User: The target is a bacterial coenzyme Q-binding protein COQ10 START domain-containing protein, and the design is a 72-residue minibinder.

Target: MPQVEKSALVMYSTQEMFDLVNDVSAYPDFLPNCSGAKVLSSSNEEMTASLEITKAGLTKWFTTKNIFEGNKVKMQLVDGPFKSLQGYWEFVELDEQACKVNLKLEFEFASKLIELAFGKVFNEVAKNMVSAFTQRAKSVYGAR

Starting design: PPLSEERLEAIAKRIRELFAKLLEEEEKEAAEKGGDDDPVSSLIDEFYEIIRANGISEEDLERLEELLEKSQ

A model of the two together, with the target as the first chain:
């Protein structure tokens, strides 16, 4: 089962990093191969959102429910080219303006063809996601 | 425009050959790993060349997926 587990220490608060992760509409602006995003519903407790991943002219949309539980955002598959997808973001406060950002993601593609077409690109996006959000934080909040 | 069934089946045959090669490489990787060339990466590149050369759309990919599942 493919698994991504990444973390980083950042000079931004838990709320600041939470807000970046939760700003799904902005993902196509800075995530490589993310070509679209839609927020289908949103509340104080959860969000349902869709992302479009593109490689070599081929695109696939997938939809997750992101549940806000304390310092975690839990991700569950709603629809997409996966047999399974689940994971979480976790924001661990280190200081008023610093936190540890953790990402854990587990997934299995729906078919070997989909895995061949999108497996490498999805893995690369997922593995670089923490770093991408760190750079996004500099763009949005300024270097610290 | 949508690919004919005959062309799609020919492409599916080539993709089945790639699956067989990928499975063979997975078996080698389980026994031993190494080498200067990355044969899995080369096979993935070959797949993308098939996609590009034939103008495979998302709809064609779905049709291919169905054809490849029927071969099981």
């Amino acid at each position: 089962m493919p698994q991504v587990e990444k973390s980083a220490l950042v000079m931004y608060s838990t709320q600041e990093m939470f807000d970046l992760v939760n700003d799904v509409s902005a993902y196509p602006d800075f995530l490589p191969n993310c070509s679209g995003a839609k927020v289908l519903s949103s509340s104080n407790e959860e969000m349902t959102a869709s992302l479009e991943i593109t490689k070599a002219g081929l695109t696939k949309w997938f939809t997750t429910k992101n549940i806000f539980e304390g310092n975690k955002v839990k991700m569950q598959l709603v629809d997409g080219p996966f047999k399974s997808l689940q994971g979480y973001w976790e924001f661990v406060e280190l200081d008023e303006q610093a936190c540890k950002v953790n990402l854990k993601l587990e997934f299995e593609f729906a078919s070997k063809l989909i895995e061949l077409a999108f497996g490498k690109v999805f893995n690369e996006v997922a593995k670089n996601m923490v770093s991408a959000f760190t750079q996004r934080a500099k763009s949005v909040y300024g270097a610290r | 425009p949508p690919l004919s069934e005959e062309r799609l089946e020919a492409i599916a045959k080539r993709i089945r050959e790639l699956f067989a090669k990928l499975l063979e490489e997975e078996e080698k990787e389980a026994a031993e790993k190494g080498g200067d060339d990355d044969p899995v990466s080369s096979l993935i590149d070959e797949f993308y060349e098939i996609i590009r050369a034939n103008g495979i759309s998302e709809e064609d990919l779905e049709r291919l997926e169905e054809l490849l599942e029927k071969s099981q």

How does the design sit on the target?

Model: Its three helices gather around a target helix and a neighbouring strand. The binder's I15, F19, F47, L61 and L68 surround target L113, while its Y48 and I51 reach the stretch from target K55 to L58. Binder E26, E58 and E65 make polar contacts with target K112, T59 and S111, respectively. All structures and binding effects here are model predictions, not experimental findings.

User: Each round mutates the best binder so far, the parent sequence. Does E58Q reduce its affinity for the target?

Model: No, predicted affinity seems steady. Binder E58 hydrogen-bonds to both the backbone and side chain of target T59, and glutamine keeps only the backbone bond. Elsewhere, binder E65 gains a salt bridge with target K60, while binder E26 comes near the like-charged target E115. These effects may cancel, and the mutation is not kept.

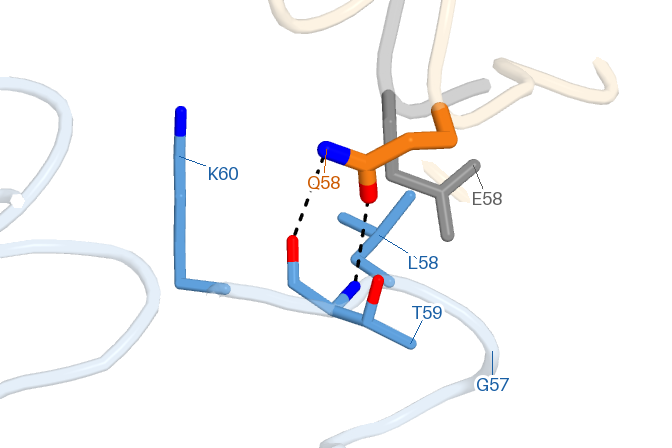
E58Q is shown near target G57, L58, T59 and K60, with the old side chain gray, the new one orange and target residues blue. Throughout, dashed lines are the polar contacts of just the one model drawn; the text goes by what most predictions agree on, which may be fewer bonds.

User: Would I15M+L64Q+L68F make the binder better?

Model: Probably not; it looks worse in the model. Binder I15 and L68 originally rest against target L113, and binder L64 grazes it. The variant cannot be placed reliably, so its contacts are unknown. The fit around L113 may be disturbed, but no single mutation can be blamed.

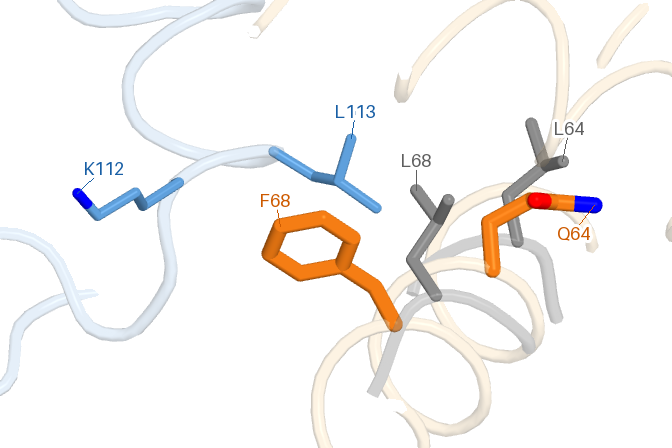
L68F and L64Q are shown with target K112 and L113.

User: Is the E65F variant a stronger binder than the parent sequence, or a weaker one?

Model: A weaker one, by prediction. Binder E65 hydrogen-bonds to target S111 and lies against target I114. Phenylalanine cannot make that bond, which may explain the loss, though the model finds no dependable arrangement for this complex.

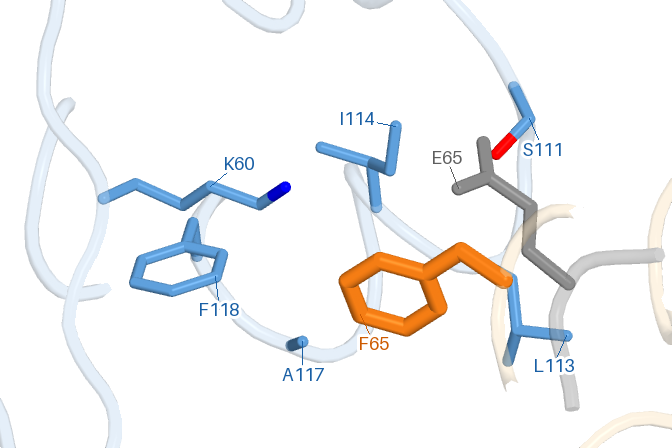
E65F is shown among target K60, S111, L113, I114, A117 and F118.

User: Compare the F47L variant with the parent sequence: which binds more tightly?

Model: The parent sequence is predicted to. Its F47 spans target L113, L116 and A117, a nonpolar patch that the smaller leucine may cover less well. Where the variant would sit is uncertain.

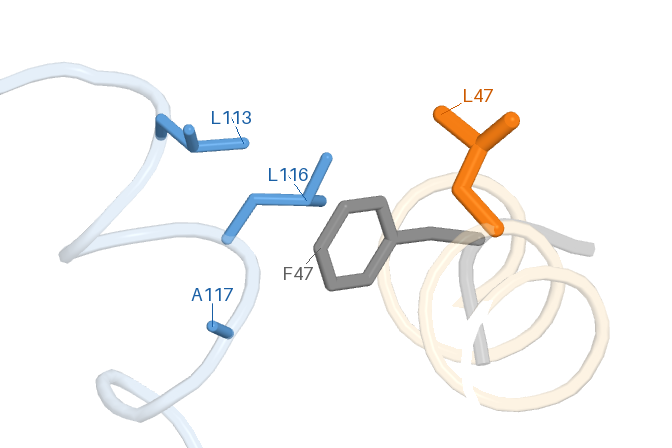
F47L is overlaid on the earlier design's pose, with target L113, L116 and A117.

User: In the model, does E26S+Y48R+I56K tighten or loosen the complex?

Model: It loosens the modelled complex. Binder E26 forms a salt bridge with target K112, and binder I56 skims target L58. Binder Y48 touches target K55, A56 and A117 and hydrogen-bonds to the backbone of A117. The variant has no clear placement, but losing these contacts and adding positive charge near target lysines could both hurt.

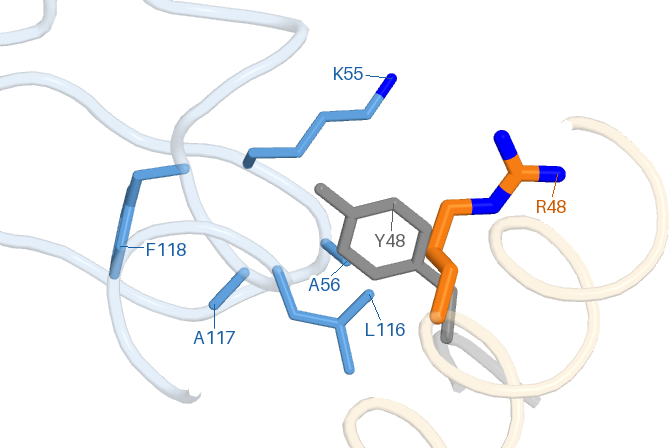
Y48R is overlaid on the earlier design's pose, with target K55, A56, L116, A117 and F118.

User: Does F19D+S57Y+E65S reduce affinity?

Model: Yes, predicted affinity seems to decrease. Binder F19 lies against target K112, L113 and L116, binder S57 brushes target L58, and binder E65 bonds to target S111. Putting a charge on the largely nonpolar patch under F19 is a plausible cost, but the mutations come together and the new geometry is unreliable.

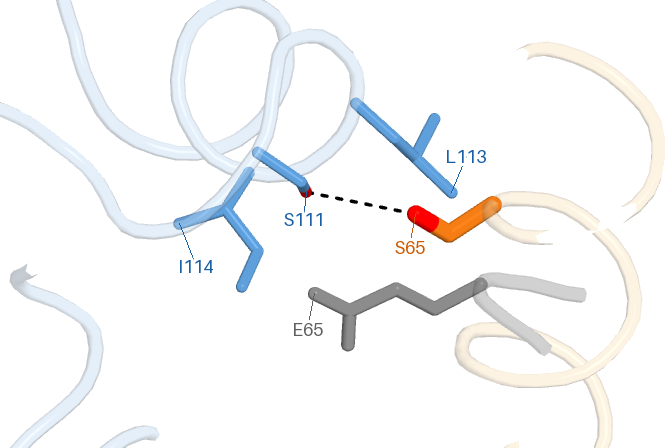
E65S is shown with target S111, L113 and I114.

User: Would E26L+E58K+E69A improve the binder?

Model: Probably not; the prediction is worse. These mutations remove the glutamates that pair with target K112, bond to target T59 and lightly touch target S111. Losing acids near a lysine-rich surface may be unfavorable, although no trustworthy structure emerges to show it. The starting design remains the parent sequence.

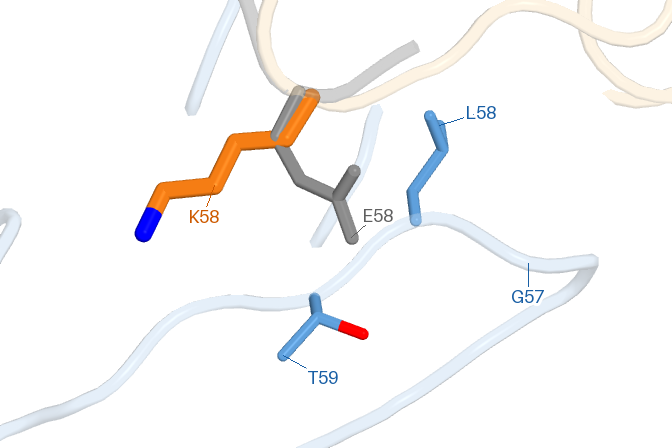
E58K is shown beside target G57, L58 and T59.

User: Which better describes the L61F variant: stronger than the parent sequence, or weaker?

Model: A far stronger binder, by prediction. Binder L61 touches target L58 and L113. Phenylalanine keeps both and also reaches target K60, I114, A117 and F118. The ring apparently fills space between the target's strand and helix that leucine leaves open. L61F is carried forward.

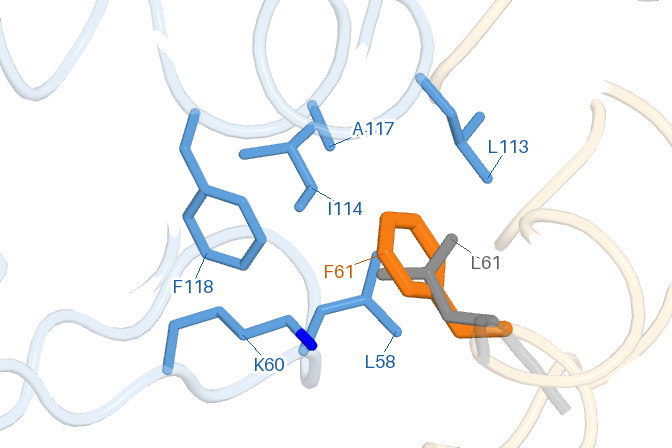
L61F is shown among target L58, K60, L113, I114, A117 and F118.

User: Between the L68A variant and this new parent sequence, which binds more tightly?

Model: The parent sequence, by a wide predicted margin. Binder L68 rests on target L113, whereas alanine makes no lasting contact. Binder E69 gains hydrogen bonds to the backbone of target K112 and L113, but these seem a poor substitute for nonpolar cover. L68 stays.

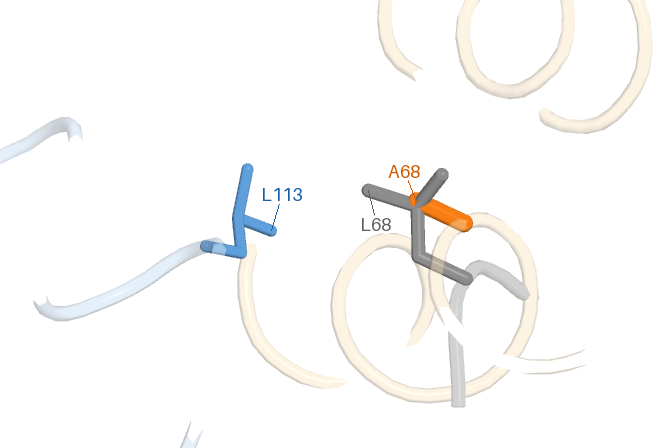
L68A is shown next to target L113.

User: Does E65D tighten or loosen the complex?

Model: It tightens the modelled complex. Aspartate keeps the hydrogen bond to target S111 and leans on target L113 instead of I114. The shorter acid may hold that bond with less flexibility to give up on binding. E65D joins the parent sequence.

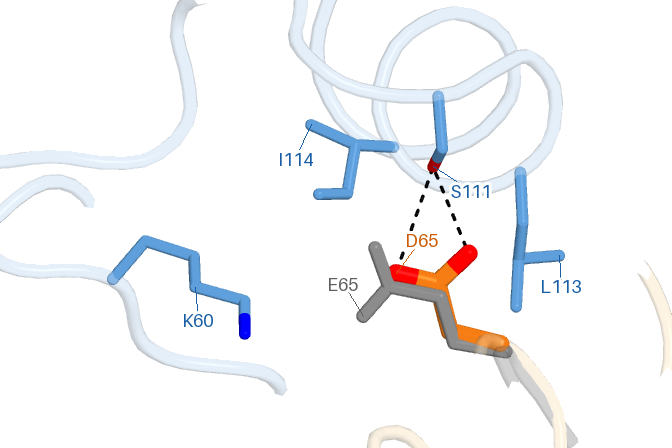
E65D is shown with target K60, S111, L113 and I114.

User: Does E58N reduce the binder's affinity?

Model: No, predicted affinity seems to increase. In the current parent sequence, E58 only grazes target T59, whereas asparagine hydrogen-bonds to both its backbone and side chain. Glutamine makes no difference in the starting design, so shorter reach may matter more than losing the charge, though the backgrounds differ. E58N is kept.

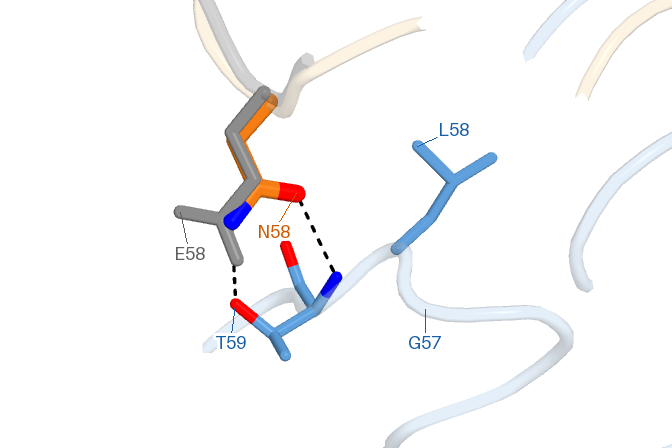
E58N is shown beside target G57, L58 and T59.

User: Would E26K+S41D+I51V make the binder better?

Model: Probably, yes, according to the model. Binder S41 hardly reaches target K120, but aspartate forms a salt bridge with it. Binder V51 keeps isoleucine's contact with target L58. Binder E26 has no stable partner by now, and lysine there just brushes target E115. The salt bridge is a plausible contributor, but this round does not isolate it. All three mutations are carried forward.

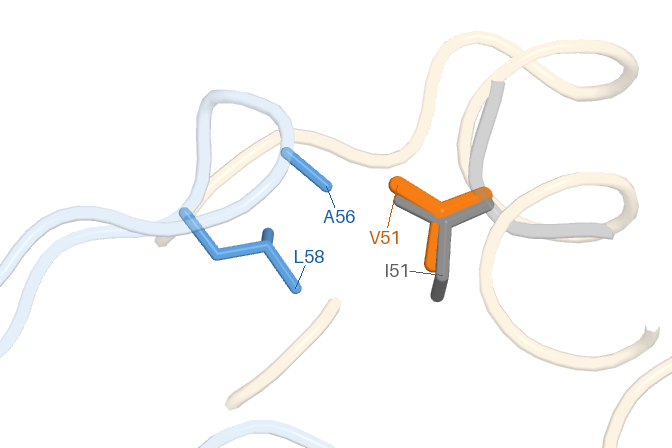
I51V is shown with target A56 and L58.

User: Is the E29L+D38E+N58S variant stronger or weaker than the parent sequence?

Model: Neither; it is predicted to bind equivalently. Binder positions 29 and 38 make no persistent contact before or after. Serine at binder position 58 keeps the bond to target T59's backbone but loses the one to its side chain. Binder L22 meanwhile settles against target L116, perhaps compensating. The parent sequence stands.

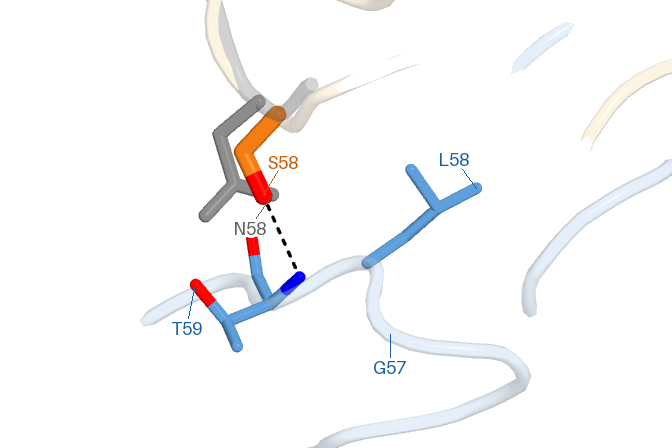
N58S is shown beside target G57, L58 and T59.

User: Compare the F47T variant with the parent sequence: which holds the target more tightly?

Model: The parent sequence does, by far, in the model. Its F47 covers target L58, L113, L116 and A117, while threonine reaches only L116. Together with F47L, this suggests that the position needs a large nonpolar side chain, so F47 stays.

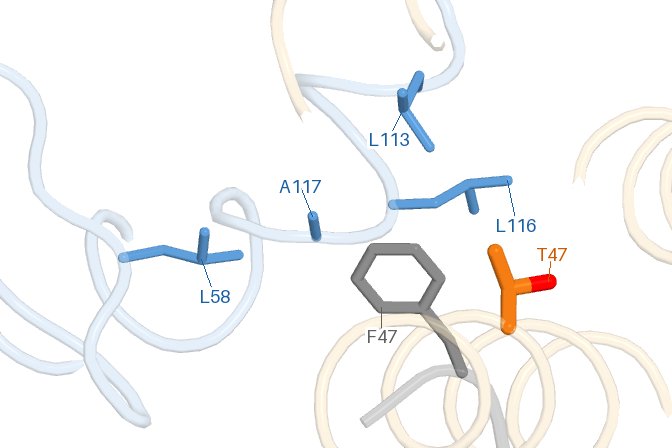
F47T is shown among target L58, L113, L116 and A117.

User: Does L23E tighten or loosen the complex?

Model: Neither; the modelled complex is about as tight as before. Neither side chain at binder position 23 has a lasting target contact, which probably explains the tolerance. Binder I44 comes against target K120 without evident benefit, and the mutation is not kept.

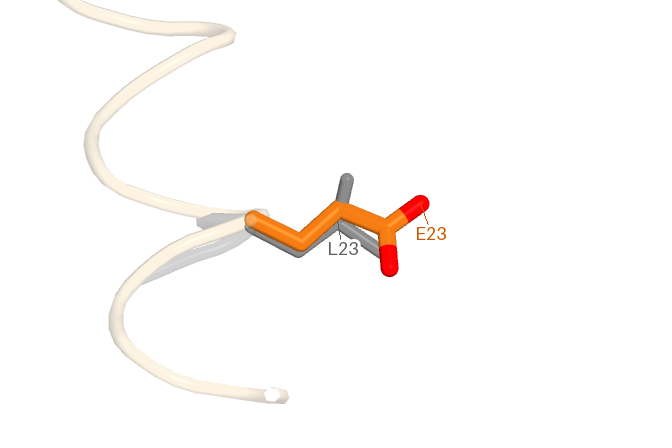
L23E is shown with no target residue close enough to be drawn.

User: Does D65Y reduce affinity?

Model: Yes, predicted affinity seems to decrease. Tyrosine still touches target L113 but loses aspartate's hydrogen bond to target S111 and its contact with target I114. Binder E69 also leaves S111. As with E65F, an aromatic ring seems ill suited to this polar spot, so D65 stays.

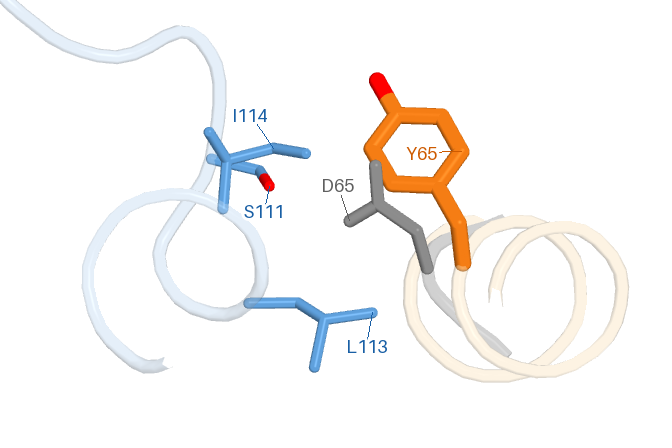
D65Y is shown with target S111, L113 and I114.

User: Which design is best overall?

Model: The one carrying E26K+S41D+I51V+E58N+L61F+E65D. It is predicted to bind far better than the starting design, and its interface is modelled with confidence.

Final design: PPLSEERLEAIAKRIRELFAKLLEEKEKEAAEKGGDDDPVDSLIDEFYEIVRANGISNEDFERLDELLEKSQ

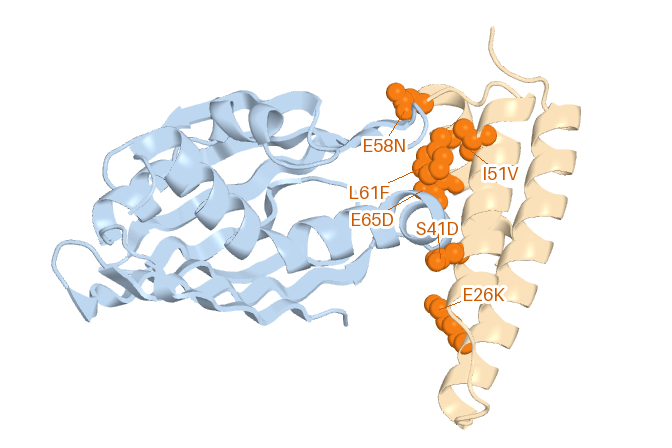
The whole final complex is shown with the target pale blue, the binder pale orange and the side chains that differ from the start as orange spheres.

User: What does this target want from a binder?

Model: The predictions favor a well-filled nonpolar core over target L58, L113, L116 and A117. Phenylalanines at binder positions 47 and 61 bridge the target's strand and helix, and binder L68 covers target L113. Binder I15, F19, Y48 and V51 extend this surface, though none is tested alone.

Around that core, they favor short polar side chains on the binder: D65 for target S111, N58 for target T59 and possibly D41 for target K120. Binder E62 adds a salt bridge with target K60, while binder positions 23, 29 and 38 tolerate the changes tried.

They argue against shrinking binder F47 or L68 and against an aromatic ring at binder position 65. More tentatively, since the evidence comes from combined mutations, they also disfavor replacing binder F19 or Y48 with a charged residue.